Editing a minibinder against a HAD-IA family hydrolase

The starting design is a 75-residue minibinder against a HAD-IA family hydrolase from Eubacteriales. Every structure and outcome here comes from computational prediction, and none is measured.

Target: MKYDAVIFDVSDTLIEYSPNYAQIYGDRLRGLGYQISDKKAKEISKEVNWAIGRQTHKEQCGSPSISEEELIKLLDETALLCITNNKDSIKSHMKTLNKVEIPKQEMKIITGVFDVLNILKCNYRLGIVSNHYTWLMEYLKESGLAAYFESIIISEVVGVAKPNIRIMQIILDELQLEANKCLYVGDQPLDVLCSKQIGMDCVWINPDNVNLPISIPFNEDYRIDELSELLNIL

Starting binder: MLKFETPAQMYMEMVYLLEDFIRVVEKGLEVPGIDVEEAKQLLKDAKEEFKDDPEKKKGVDKFEKILKKYEELQQ

The predicted pose of the binder on its target:
Amino acid sequence: MKYDAVIFDVSDTLIEYSPNYAQIYGDRLRGLGYQISDKKAKEISKEVNWAIGRQTHKEQCGSPSISEEELIKLLDETALLCITNNKDSIKSHMKTLNKVEIPKQEMKIITGVFDVLNILKCNYRLGIVSNHYTWLMEYLKESGLAAYFESIIISEVVGVAKPNIRIMQIILDELQLEANKCLYVGDQPLDVLCSKQIGMDCVWINPDNVNLPISIPFNEDYRIDELSELLNIL
Amino acid sequence: MLKFETPAQMYMEMVYLLEDFIRVVEKGLEVPGIDVEEAKQLLKDAKEEFKDDPEKKKGVDKFEKILKKYEELQQ
Repeated sequence: MKYDAVIFDVSDTLIEYSPNYAQIYGDRLRGLGYQISDKKAKEISKEVNWAIGRQTHKEQCGSPSISEEELIKLLDETALLCITNNKDSIKSHMKTLNKVEIPKQEMKIITGVFDVLNILKCNYRLGIVSNHYTWLMEYLKESGLAAYFESIIISEVVGVAKPNIRIMQIILDELQLEANKCLYVGDQPLDVLCSKQIGMDCVWINPDNVNLPISIPFNEDYRIDELSELLNIL
Repeated sequence: MLKFETPAQMYMEMVYLLEDFIRVVEKGLEVPGIDVEEAKQLLKDAKEEFKDDPEKKKGVDKFEKILKKYEELQQ
């Protein structure tokens, strides 16, 4: 076996959200009168996730934390910039969106995840690295996911977040493994960058077959559409 | 001013700025808040830091090229 451990992101890898960001921001822009295809909504959601990672990085590098209200405004502006460059329109739209609540999201375990984990645990040590709040741990325990994982690293718990590769070093230290013995599984371009930068191999879950941003100097080692395809790799 | 605990954080900042510049130069989008002088300083620091890392040097070279194109558009 090439790998001793398989390490997973959580959001959009093991769990999904309803509504997801494509639905949330697609609907927000449709409410302004724009025609937003499902494909465009997914592209917007990827830009939104990139912006979240950017803000997390800035805070890890000494920028002051921003409020939830400020984050919502940042993400609304990010979404608007995907469809228009007109500054007056953006300013007007931001005022309208500020009055519209962001819907509450419900978490669900992605169909088939337990089946995959039941198979993988037979031959691989399993871990989690997630940019998330402390309360995720209780969800992982109550849902039955936590029992599969030898090590679970949650950014708010450890005080370090992706893209800071120290979070990857934390799980390597807990597992007492070298990076080249680990396979990282995630769905965001940032996951590819962070895992490859520390020397792990990387599976990128990419059902929409989008390209990595050209700025990322690494490529994933494997590309899959759904988690069950890991069984063909491992 | 951002402070980098590790070289990896410096590289990550370069990646984020590179994407900002690509959005302007190649996609014709506006990106508010770009500080060109800070980007030039980052380029200088990244050239020294990653001179012996072939994969990261490729990223530094891309950053340098797009920054030059960005400056040409601002003229």

The binder lays helix 1 across the target. Its Y16 sits among target W50, G53, R54 and H57, and its M12 rests on target H57, P163 and L193. Binder E13 and D20 form salt bridges with target R54, and binder R23 with target E47. The binder's opening loop lies against target C61, while helix 3 reaches target Q197 and F218.

Trial 1 makes E5D, K56F, K62R and Q74L. The variant is predicted to bind worse than the starting design. In the opening loop, the shorter D5 loses the salt bridge to target R166. On helix 3, F56 trades target Q197 for the hydrophobic L193, P217 and F218, R62 hydrogen-bonds to the backbone of target I214, and L74 makes no lasting contact. The losses may outweigh these gains, but no single edit can be blamed.

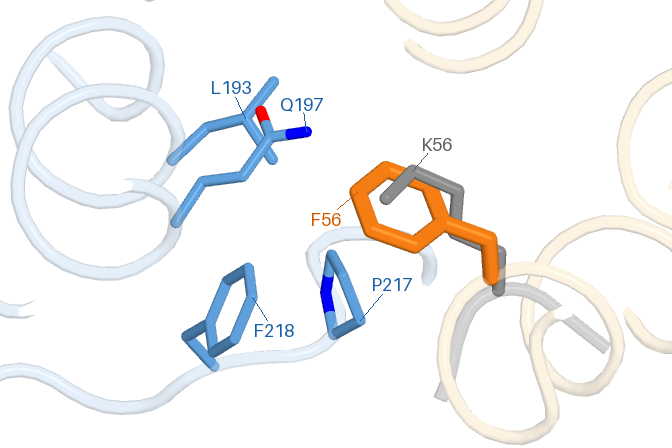
K56F beside target L193, Q197, P217 and F218, with the old side chain gray, the new one orange and target residues blue. Here and below, any dashes link polar atoms that lie close in one sampled model; some don't hold up in repeat predictions, and the text doesn't count them.

Trial 2 makes A8L, which is likely a large setback. The small A8 on helix 1 rests against target I165, and with leucine the binder can no longer be placed reliably. The extra bulk may be hard to accommodate with the neighboring residues as they stand.

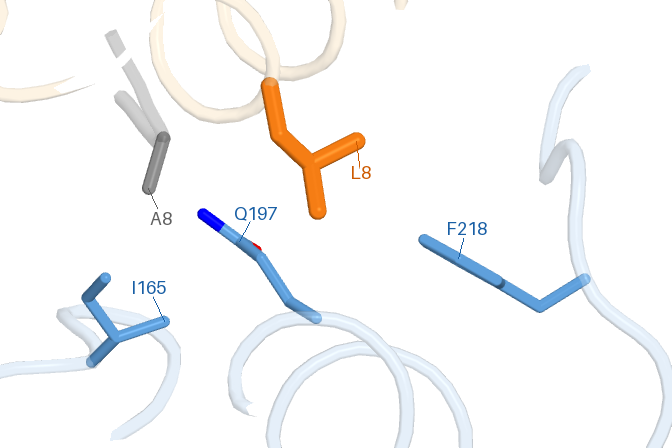
A8L near target I165, Q197 and F218.

Trial 3 makes E13A, Y16H, E55R and K56E. Together these interface edits disfavor predicted binding. A13 loses the salt bridge to target R54, and H16 keeps target W50, R54 and H57 but lacks the tyrosine's hydrogen bonds to the target backbone. After the charge reversals on helix 3, R55 still touches target F218 and E56 moves from target Q197 to P217. Weaker polar anchoring of helix 1 is a plausible cause.

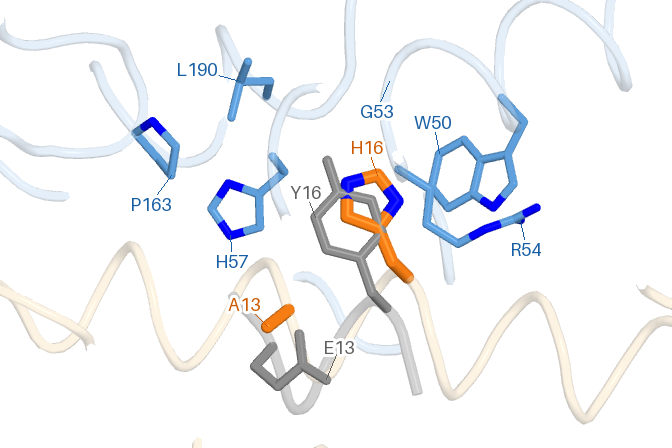
Y16H and E13A with target W50, G53, R54 and H57.

Trial 4 makes V15A. For predicted binding, it is very harmful. V15, in the middle of helix 1, contacts target W50 and S215, and the alanine variant has no dependable pose. Losing two methyl groups probably removes packing that helps seat the helix.

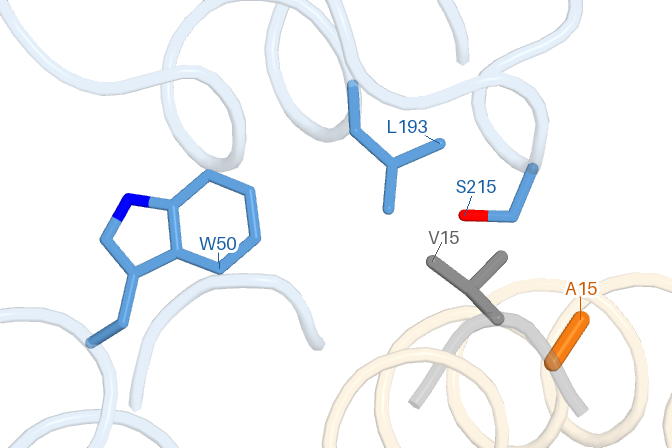
V15A with target W50, L193 and S215.

Trial 5 makes T6D. The variant is predicted to bind better than the starting design. T6 has no lasting target contact, whereas D6 lies against target N164, and binder A8 and Q9 now reach target P163. Binder V15 leaves target W50 and S215. Aspartate often stabilizes the start of a helix, so it may settle helix 1 beside the polar target N164. T6D is carried forward.

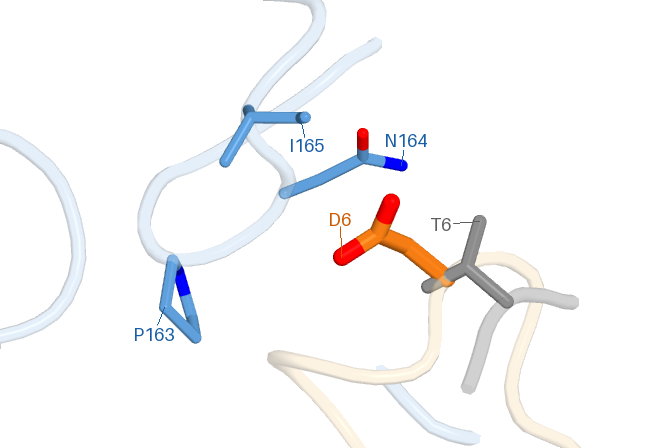
T6D beside target P163, N164 and I165.

Trial 6 makes Y11V, V15T, Y16V and P32R. The set is likely a large setback from the best design so far. Both tyrosines supply broad rings and hydrogen bonds to the target backbone, which valine's side chain cannot replace. V15 rests on the nonpolar target P213 and I216, and loop residue P32 on target L74, E77 and L81. The variant yields no reliable pose, so the individual costs are unknown.

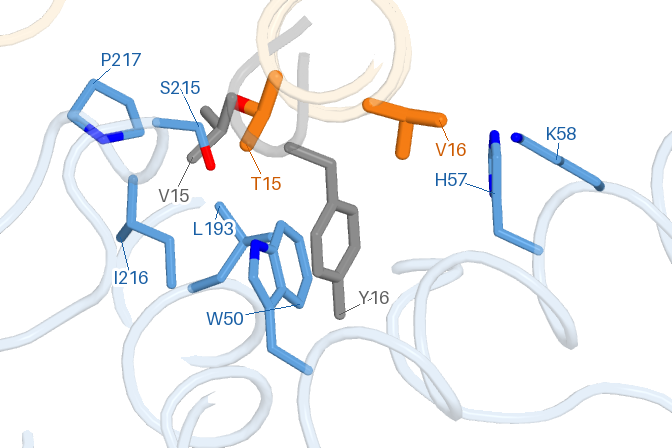
Y16V and V15T near target W50, H57, S215 and I216.

Trial 7 makes Q9E. This edit on helix 1 strongly disfavors predicted binding. Q9 contacts target H57, C61, P163 and N164. E9 keeps target C61, hydrogen-bonds to N164 and forms a salt bridge with R166, but the binder shifts, and its L2, D6 and A8 lose contacts. In this sequence, the new charge may draw the helix out of position.

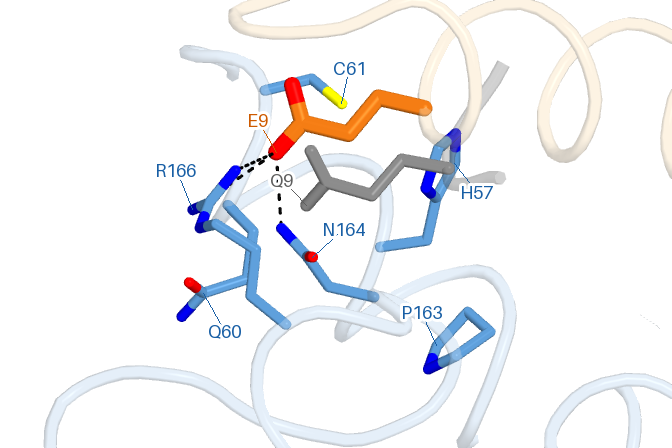
Q9E with target H57, C61, P163, N164 and R166.

Trial 8 makes D20E. For binding to the target, it is predicted to be harmful. On helix 1, E20 keeps the salt bridge to target R54 but lacks D20's hydrogen bond to target W50, and binder E38 loses its pairing with target K58. Since the charge is unchanged, the shorter reach of aspartate seems to matter.

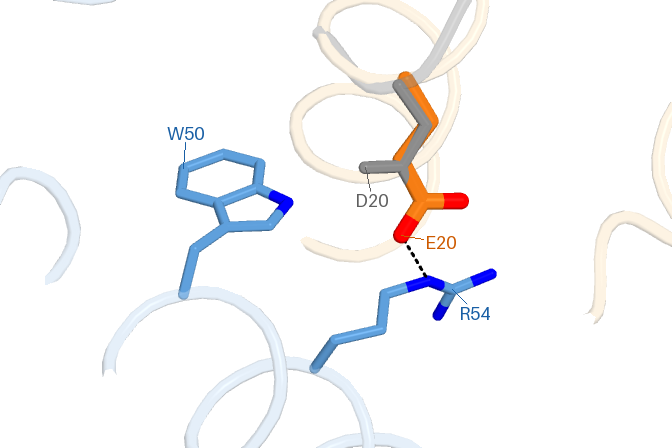
D20E with target W50 and R54.

Trial 9 makes R23Y, which is likely a major setback. R23 on helix 1 pairs with target E47 and lies against target W50. Tyrosine holds neither contact, and the binder shifts, with its D6 leaving target N164. The long, positive side chain probably pins this end of the helix.

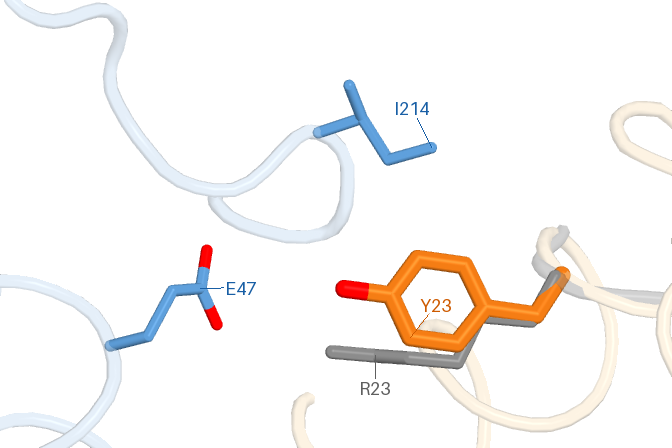
R23Y near target E47 and I214, with the old binder laid onto the new pose.

Trial 10 makes F4L, E13I, I22L and R23K. These edits along the binding face strongly disfavor predicted binding. Beforehand, F4 touches target C61, E13 pairs with target R54, I22 grazes target I214 and R23 pairs with target E47. Only E13I removes a charge, but the modelled complex is too uncertain to show which edit matters.

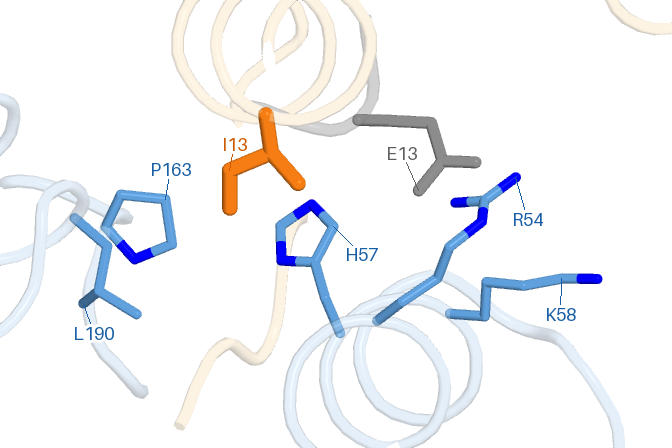
E13I near target R54, H57 and K58, with the variant laid onto the earlier design's pose.

Trial 11 makes Q9Y, Y16L, E19M and R23H. The variant is expected to bind far worse than the best design so far. Y9 gives up the glutamine's contacts and only brushes target I165, and L16 loses the hydrogen bond to target G53. M19 stays on target W50, while H23 replaces the salt bridge to target E47 with a hydrogen bond. The binder shifts and its opening loop leaves target C61, suggesting that the new packing cannot hold it in place.

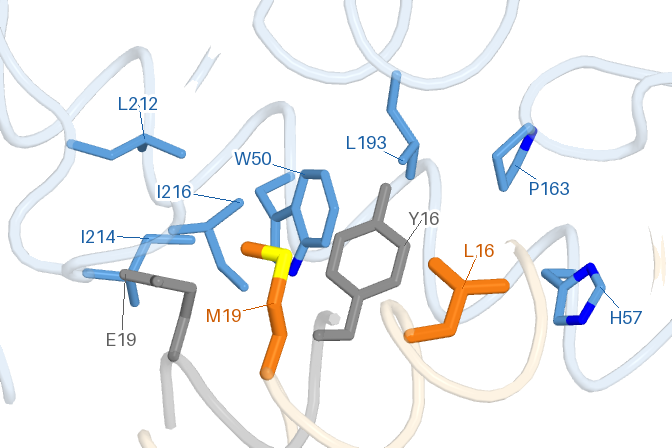
Y16L and E19M with target W50, H57, P163 and I214.

Trial 12 makes Y11W. For predicted binding, it is harmful. At this helix 1 position both rings contact target L193 and P217, but tryptophan loses the tyrosine's packing against target S215 and the hydrogen bond to its backbone. The hydroxyl appears to be worth more than a larger ring.

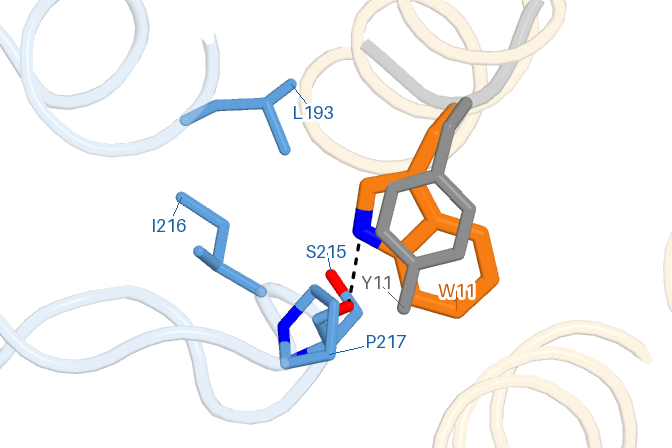
Y11W with target L193, S215, I216 and P217.

Trial 13 makes L2Y, D6A, Y16Q and E30V. The variant is predicted to bind far worse than the best design so far. It removes the Y16 ring and alters three loop contacts: L2 with target C61, D6 with target N164, and E30 with target L81 and K87. No trustworthy pose emerges to separate these effects.

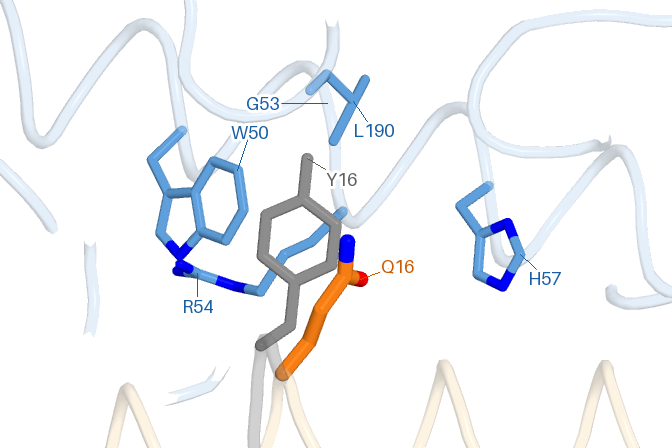
Y16Q among target W50, G53, R54, H57 and L190.

Trial 14 makes E13P, which is likely a severe setback. E13 engages target R54 and H57, and the proline variant cannot be placed with confidence. Besides removing the charge, proline lacks the backbone NH that a helix needs, so it probably distorts helix 1.

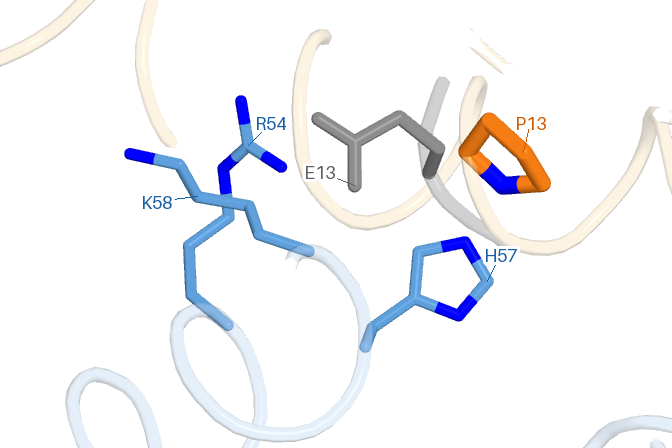
E13P near target R54, H57 and K58.

Trial 15 makes A8L, Q9E, E30S and K69E. Together they favor predicted binding to the target. Where A8 touches only target P163, L8 also reaches target L193, C194 and Q197. E9 gains a hydrogen bond to target N164 and keeps its backbone hydrogen bond to target H57. S30 stays on target L81 without the salt bridge to K87, and E69 on helix 3 makes no lasting contact.

All four edits are carried forward. A8L and Q9E each fare badly alone, although A8L alone was tried without D6. Perhaps leucine's packing keeps E9 from straying toward target R166, while D6 and E9 help leucine fit, but no variant isolates the cause.

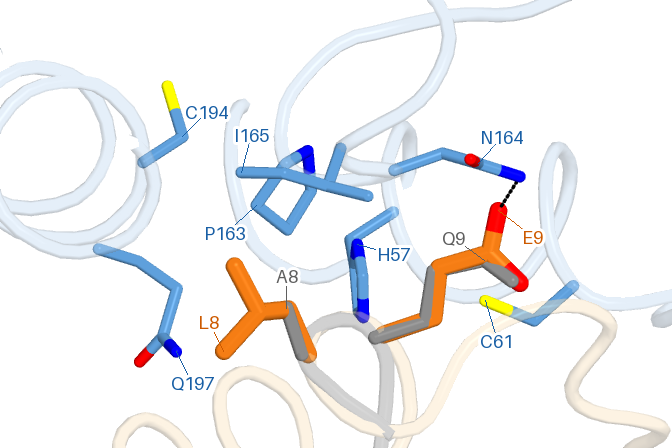
Q9E and A8L with target H57, C61, P163, N164, C194 and Q197.

Trial 16 makes Y16F. For binding to the target, it is predicted to be very harmful. F16 keeps the ring's neighbors and adds target P163 and L190, but loses the hydrogen bond to the backbone of target G53. Binder D6 and L8 also lose contacts, which suggests that the hydroxyl helps position the whole helix.

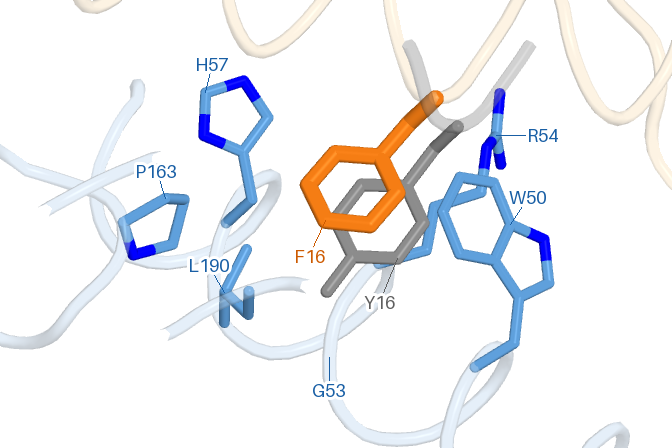
Y16F among target W50, G53, R54, H57, P163 and L190.

Trial 17 makes D6L, E13V, P32E and I34F. The variant is computed to bind far worse than the best design so far. L6 loses target N164 and only skims I165, while V13 still touches target H57 but loses the hydrogen bond to it. E32 leaves target L74 and L81 and scarcely meets target E77, whose like charge may repel it. Binder loop position 34 has no lasting contact either way. Several of these losses may contribute.

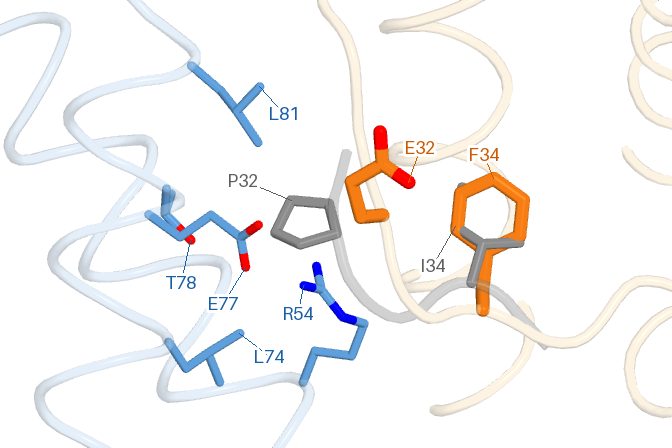
P32E and I34F with target L74, E77, T78 and L81.

The best design overall comes from trial 15 and carries T6D, A8L, Q9E, E30S and K69E. It is predicted to bind far better than the starting design, with a confidently modelled interface.

Final binder: MLKFEDPLEMYMEMVYLLEDFIRVVEKGLSVPGIDVEEAKQLLKDAKEEFKDDPEKKKGVDKFEKILKEYEELQQ

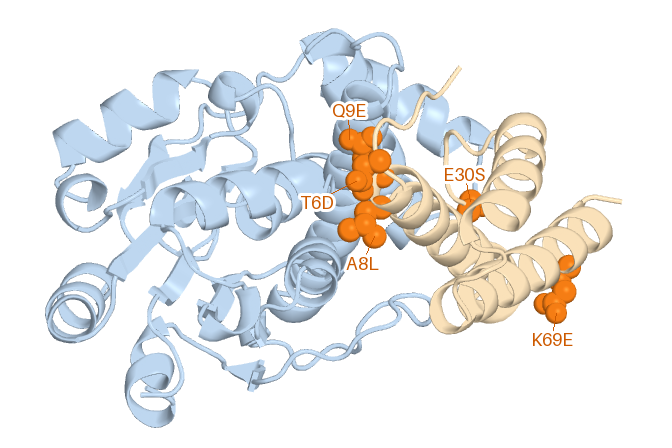
The whole final complex, with the target pale blue, the binder pale orange and side chains that differ from the start as orange spheres.

The predictions favor an unbroken helix 1 that combines packing with well-placed polar groups. Tyrosine is preferred at binder positions 11 and 16, where it hydrogen-bonds to the backbone of target S215 and G53. Between them, binder M12 and V15 supply hydrophobic packing. A short acid at binder position 20 suits target W50 and R54, and arginine at 23 suits target E47. Near the start of the helix, the predictions favor D6 beside target N164, with L8 and E9 as part of the combination that includes S30 and E69. The binder's opening loop on target C61 and its P32 on target L74 and L81 extend the interface, though neither is tested alone.

The predictions argue against proline at binder position 13, shrinking V15, lengthening D20, putting tyrosine at 23, or exchanging Y11 or Y16 for a ring without the hydroxyl. They favor new contacts that leave the existing anchors seated, and they show that an edit disfavored alone can still belong to a favored combination.